Side-chain swaps in a minibinder against 8-oxo-dGTP diphosphatase

The target was 8-oxo-dGTP diphosphatase from Candidatus Ornithospirochaeta.

Target sequence: MVERITTAGIAIKDGKVFVAHRIEGGALSGMWEFPGGKNRYGESEEDTLRREYLEELGIDIEVGELFTSFDFTNKDKLYHLKAYFVSHLSTSYSLSVHTETRWVTSQELEKLEMGGSDGKIRSKLVPFLLNS

Starting binder sequence: SLSPRESLAILQQIHAAVLAEYQRKRAEMVEEAARTGDPRSAREIRKNDDYYGDIGGALAGMMDRLRALIAQ

The two are predicted to dock like this:
């Protein structure tokens, strides 16, 4: 079975978490997500996140500690999701695949429409936000 | 028959060779894109990245399984 690494960035500021809304018409159409993506061959998880944030949001980031990881399958591929805490090094976002970004509370995060893997990150992140 | 250690050593050699070819090919595609300015180049580079990403993932998975066997 083909195995791939996919990454997600978790930015927290003043008790709020960063999320972005995908443009309609794609595979992940119209859902909120924690920005990230699949690694390129030979690319570290940290470099994957830096590249995805620069490409999708136009900003540099600092990659911190791993928050959570889990596996899921899609179309006969096994994905190893790695969600890292990140710090945004700029607030001047340039969106290429998203319609909107938000900083949301844990209560707001629970109400957002999210895909399966982002929903699983959310299920772990909300308790973390309430207990920190 | 090959032991898990012998199989891992072979996969490591294949991994290094395929990674080097991916890097070389990608550099060529990026240079060609810059030279021509063809807007279709970004799509072709993304397709190539996914193709090699899948190969790299398959190799990594096989190597991880062999490492687990060796560690028993």
């Amino acid at each position: 079975m083909v195995e791939r690494i996919t990454t997600a960035g978790i930015a927290i500021k003043d008790g709020k978490v960063f999320v972005a809304h995908r443009i309609e018409g794609g595979a992940l159409s119209g859902m909120w997500e924690f920005p990230g993506g699949k690694n390129r061959y030979g690319e570290s998880e940290e470099d994957t996140l830096r590249r995805e944030y620069l490409e999708e949001l136009g900003i540099d980031i600092e990659v911190g500690e791993l928050f959570t990881s889990f596996d899921f399958t899609n179309k006969d591929k096994l994905y190893h999701l790695k969600a890292y805490f990140v710090s945004h090094l700029s607030t001047s976002y340039s969106l290429s695949v998203h319609t909107e970004t938000r900083w949301v509370t844990s209560q707001e995060l629970e109400k957002l429409e999210m895909g399966g893997s982002d929903g699983k990150i959310r299920s772990k992140l909300v308790p973390f936000l309430l207990n920190s | 028959s090959l032991s898990p250690r012998e199989s891992l050593a072979i996969l490591q050699q294949i991994h290094a060779a395929v990674l080097a070819e991916y890097q070389r090919k990608r550099a060529e595609m990026v240079e060609e894109a810059a030279r021509t300015g063809d807007p279709r180049s970004a799509r072709e580079i993304r397709k190539n990245d996914d193709y090699y990403g899948d190969i790299g993932g398959a190799l990594a998975g096989m190597m991880d399984r062999l490492r687990a066997l060796i560690a028993q």

All structures and binding effects were computed rather than measured.

The first variant swapped D to K at binder position 54 and G to Y at position 56, which presumably made it a far poorer binder than the starting design. D54, in the second helix, had rested against the target's V2 and formed salt bridges with its R4 and K77, while G56 had grazed its Y41. The variant could not be placed reliably on the target. Lysine facing basic residues and a ring replacing glycine were both plausible causes.

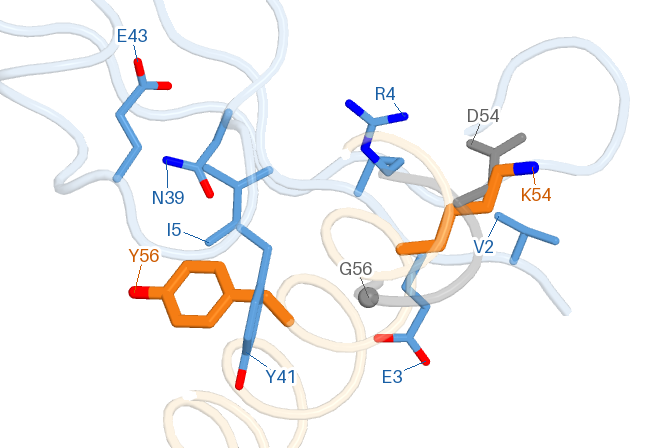
The swaps D to K at 54 and G to Y at 56 near target V2, R4 and Y41, with old side chains gray, new ones orange and target residues blue. Dashes in these pictures mark polar contacts in a single prediction; the text follows the consensus of the predictions, so the two can differ.

With G to K at position 53 and L to F at position 59, the complex was likely much looser than with the running best. Both second-helix residues had lain at the edge of the target's Y41, and G53 also brushed its R4. No dependable binding arrangement emerged. Lysine may have been repelled by R4, or either larger side chain may have lacked room.

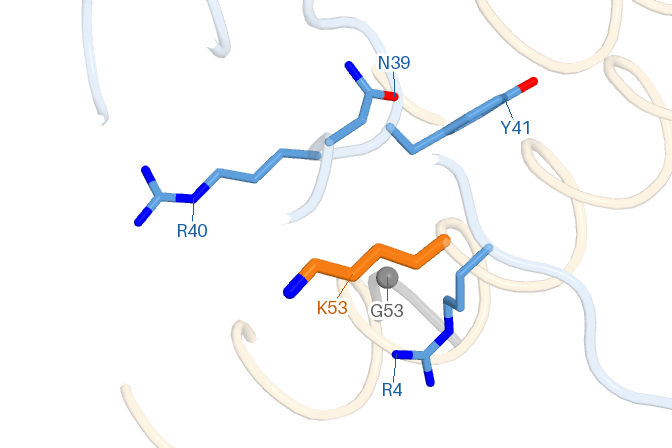
The swap G to K at 53, with target R4, R40 and Y41.

Our model estimated that V to S at position 18 boosted binding. This first-helix residue lay against the target's Y41 before and after, so the contacts did not explain the gain, though a smaller, polar neighbor may have suited the tyrosine. The variant became the running best.

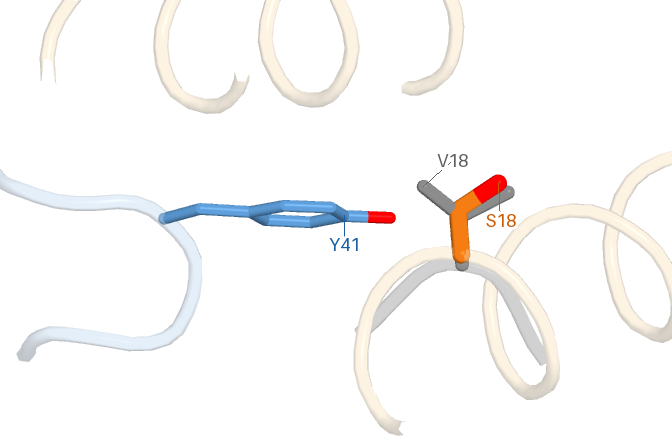
The swap V to S at 18, with target Y41.

Swapping S to A at position 7 and G to Y at position 57 presumably left binding on par with the running best. Position 7 made no lasting contact either way. Where G57 had only skimmed the target's E3, Y57 hydrogen-bonded to E3 and H80 and lay against both, along with R4 and I5. The binder's D50 gained a salt bridge and a backbone hydrogen bond with R4, but its R65 lost a salt bridge to E3. The added contacts brought no net predicted benefit, and neither swap was kept.

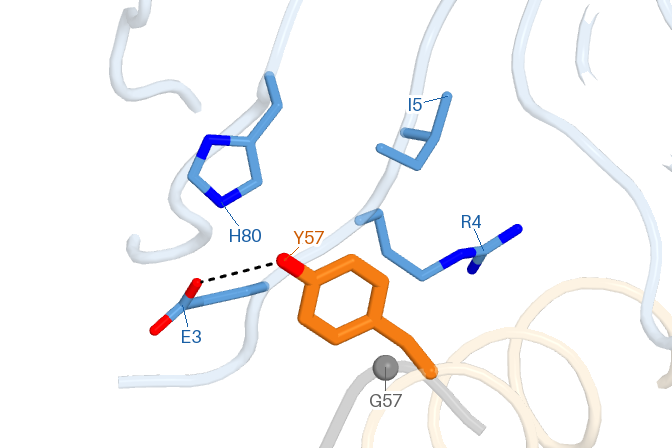
The swap G to Y at 57, with target E3, R4, I5 and H80.

The variant bearing G to N at position 53 and D to P at position 54 likely formed a far looser complex. N53 pressed on the target's R4 and hydrogen-bonded to the Y41 backbone, whereas P54 kept the contact with V2 but gave up the salt bridges to R4 and K77. The binder shifted, gaining hydrogen bonds to Y41 through S18 and L19 while its D49 stopped packing against the target's R40. The lost charge pairing, and proline's tendency to disrupt helices, probably outweighed the new bonds.

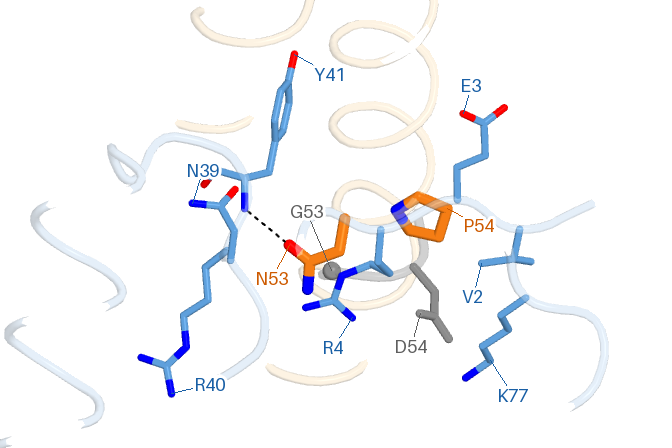
The swaps G to N at 53 and D to P at 54, with target V2, R4, Y41 and K77.

By the model's estimate, L to N at position 19 together with R to Q at position 26 sharply diminished binding. In the first helix, L19 had covered part of the target's Y41, and R26 had sat near the like-charged R40. The variant found no convincing position on the target. Removing a hydrophobic partner of Y41 may have been costly, but its effect could not be separated from that of the other swap.

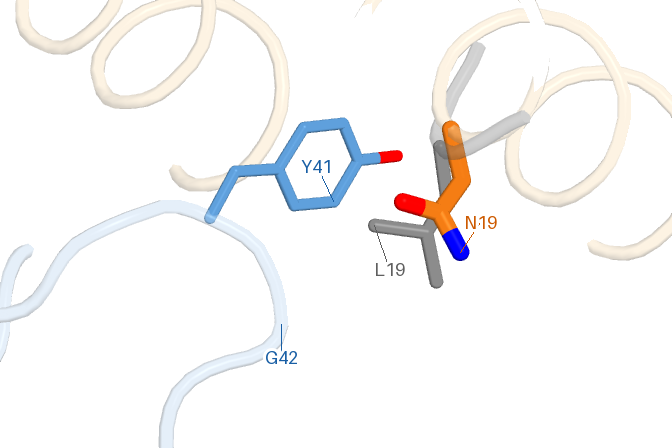
The swap L to N at 19, laid onto the earlier design's pose, with target Y41 and G42.

In terms of binding, L to Q at position 66 presumably made the binder neither better nor worse. Neither residue consistently touched the target from this site late in the second helix, and the running best stood.

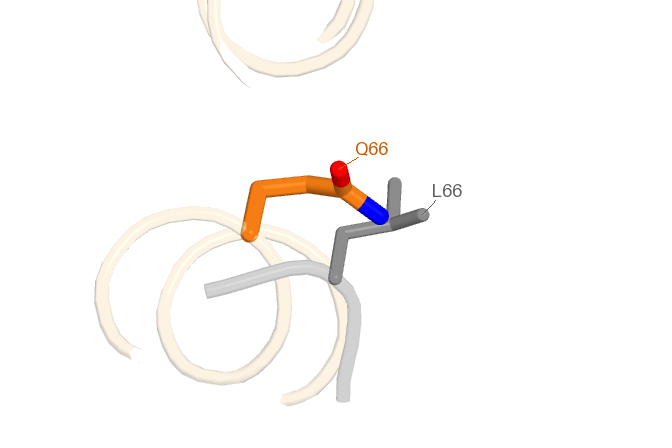
The swap L to Q at 66, with no target residue close enough to be drawn.

With D to Y at position 54 alone, the complex was likely much looser. Tyrosine lay against the target's V2 and R4 but could not replace the salt bridges to R4 and K77. The binder moved, and its D50 lost a salt bridge with the target's K38. This single swap suggested that charge mattered more than contact area at position 54.

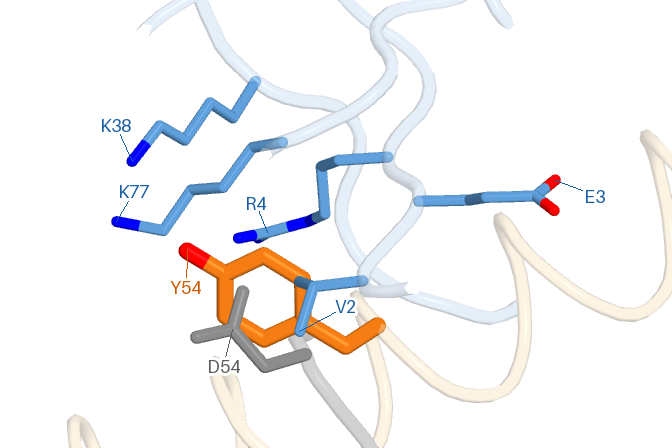
The swap D to Y at 54, with target V2, R4, K38 and K77.

The model estimated that R to N at position 26 greatly diminished binding. Removing a positive charge near the target's R40 might have been expected to help, but N26 made no stable contact, and the binder's D50 traded the target's K38 for R4. The contacts left the size of the loss unclear. Arginine may have helped to hold the neighboring acidic residues of the binder in place.

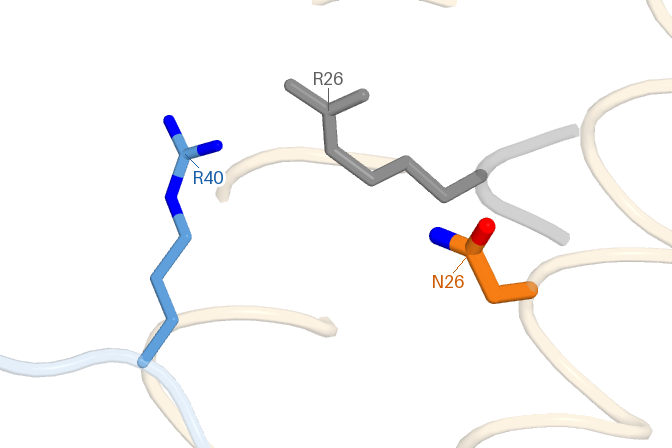
The swap R to N at 26, with target R40.

Swapping I to L at position 55 and G to V at position 61 presumably made the binder superior to the running best. Position 55 stayed clear of the target, while V61 packed against the target's E3, which glycine had scarcely reached. The binder's R65 lost its salt bridge to E3. Valine may have filled a gap, although leucine, which favors helices more than isoleucine does, could also have contributed. Both swaps were carried forward.

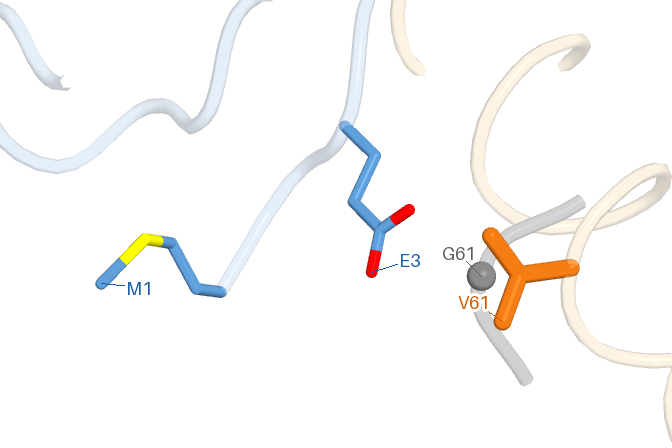
The swap G to V at 61, with target M1 and E3.

The complex formed with G to V at position 56 was likely far looser than with the running best. Glycine had just touched the target's Y41, and with valine no reliable placement was found. Because this swap came alone, it suggested that the helix passed too close to the target here to admit even a modest branched side chain.

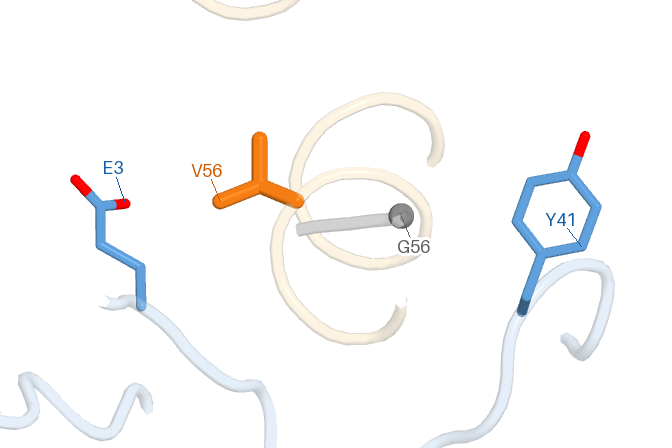
The swap G to V at 56, with target E3 and Y41.

Our model estimated that H to D at position 15 with Q to R at position 23 strengthened binding. D15 preserved histidine's packing and hydrogen bonding with the target's Y41, including the backbone bond. R23 just reached the target's G42, where glutamine had made no regular contact. Aspartate may have been a better hydrogen-bond acceptor, but such similar contacts could not assign the credit. The variant became the running best.

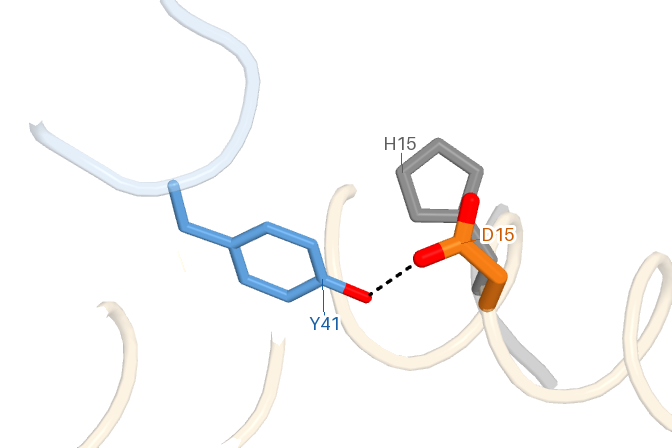
The swap H to D at 15, with target Y41.

Swapping G to H at position 56 and L to R at position 59 presumably made the binder far inferior. Both original residues had lightly touched the target's Y41, and the variant had no trustworthy bound arrangement. Crowding at position 56 could have sufficed, as with valine, so the effect of arginine remained unknown.

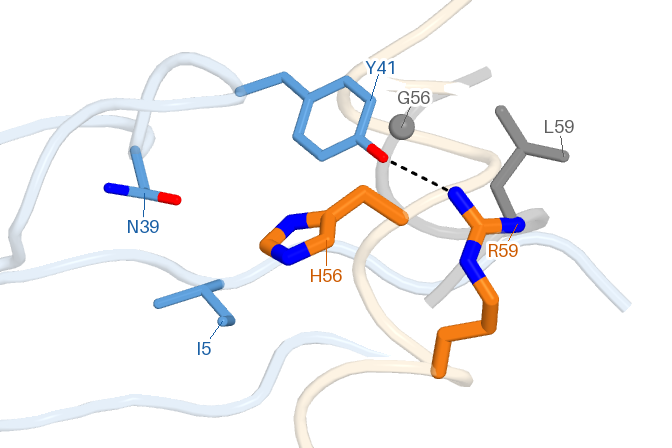
The swaps G to H at 56 and L to R at 59, with target I5, N39 and Y41.

With D to E at position 49 and G to A at position 53, the complex was likely much looser. E49 retained the packing and salt bridge with the target's R40, and A53 now pressed against R4, but the binder's D50 lost its bridge to K38. Either the longer acid or the added methyl group may have disturbed a close fit.

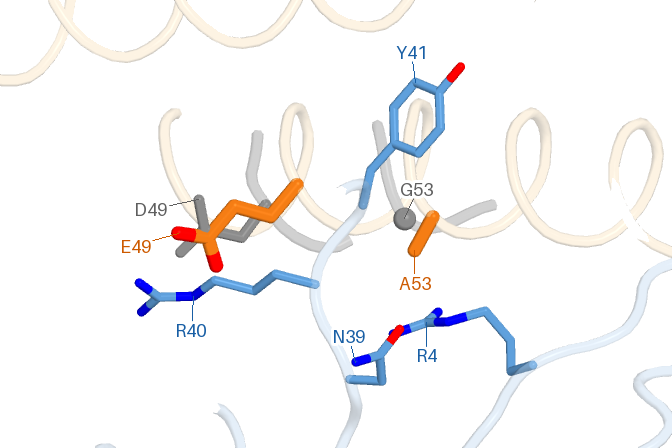
The swaps D to E at 49 and G to A at 53, with target R4, R40 and Y41.

The model estimated that Y to W at position 52 with D to Q at position 54 greatly weakened binding. Tryptophan lay against the target's Y41 as tyrosine had, while neutral Q54 kept V2 but lost the salt bridges to R4 and K77. The binder's D50 again parted from K38, and its V61 moved from E3 to H80. The missing charge at position 54 was a plausible cause, though the larger ring was not tested alone.

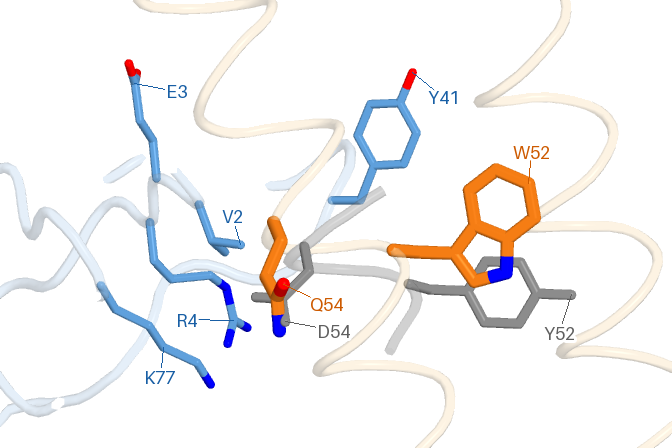
The swaps Y to W at 52 and D to Q at 54, with target V2, R4, Y41 and K77.

Swapping D to Y at position 54 and G to L at position 56 presumably left the binder far inferior to the running best. It could not be positioned with any assurance, consistent with removing the partner of the target's R4 and K77 while crowding its Y41.

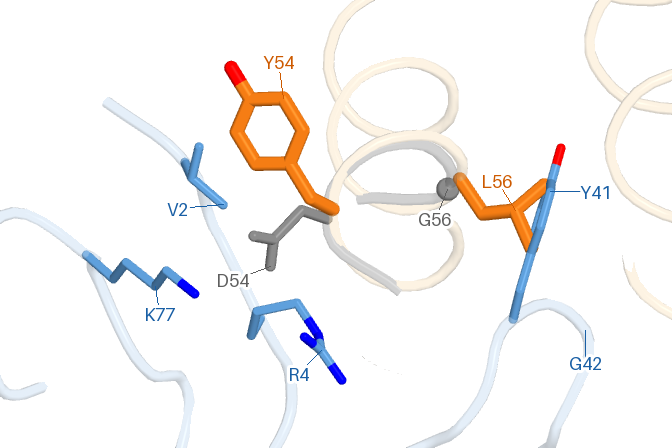
The swaps D to Y at 54 and G to L at 56, laid onto the earlier design's pose, with target R4, Y41 and K77.

The best design overall carried H to D at position 15, V to S at 18, Q to R at 23, I to L at 55 and G to V at 61. Its interface was modelled with confidence, and it was predicted to bind far better than the starting design.

Final binder sequence: SLSPRESLAILQQIDAASLAEYRRKRAEMVEEAARTGDPRSAREIRKNDDYYGDLGGALAVMMDRLRALIAQ

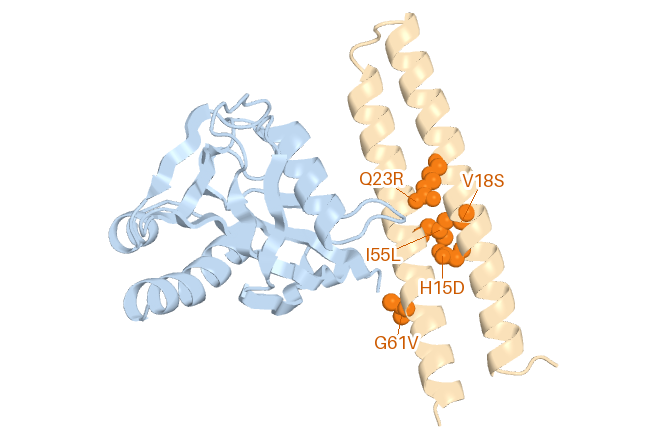
The final complex, with the target pale blue, the binder pale orange and side chains that differ from the start as orange spheres.

The predictions favored a binder that enclosed the target's loop residue Y41 with hydrogen-bonding D15, small S18, hydrophobic L19 and aromatic Y22 and Y52. They also favored acids facing the target's basic residues: D49 for R40, D50 for K38, and D54 for R4 and K77. Every variant that replaced D54 or lost the bridge from D50 to K38 fared far worse. Valine at position 61 appeared to suit the target's E3, whereas the salt bridge from R65 was dispensable. The predictions argued against replacing R26, despite its charge, and against enlarging G56 or, less certainly, G53, which was never changed alone.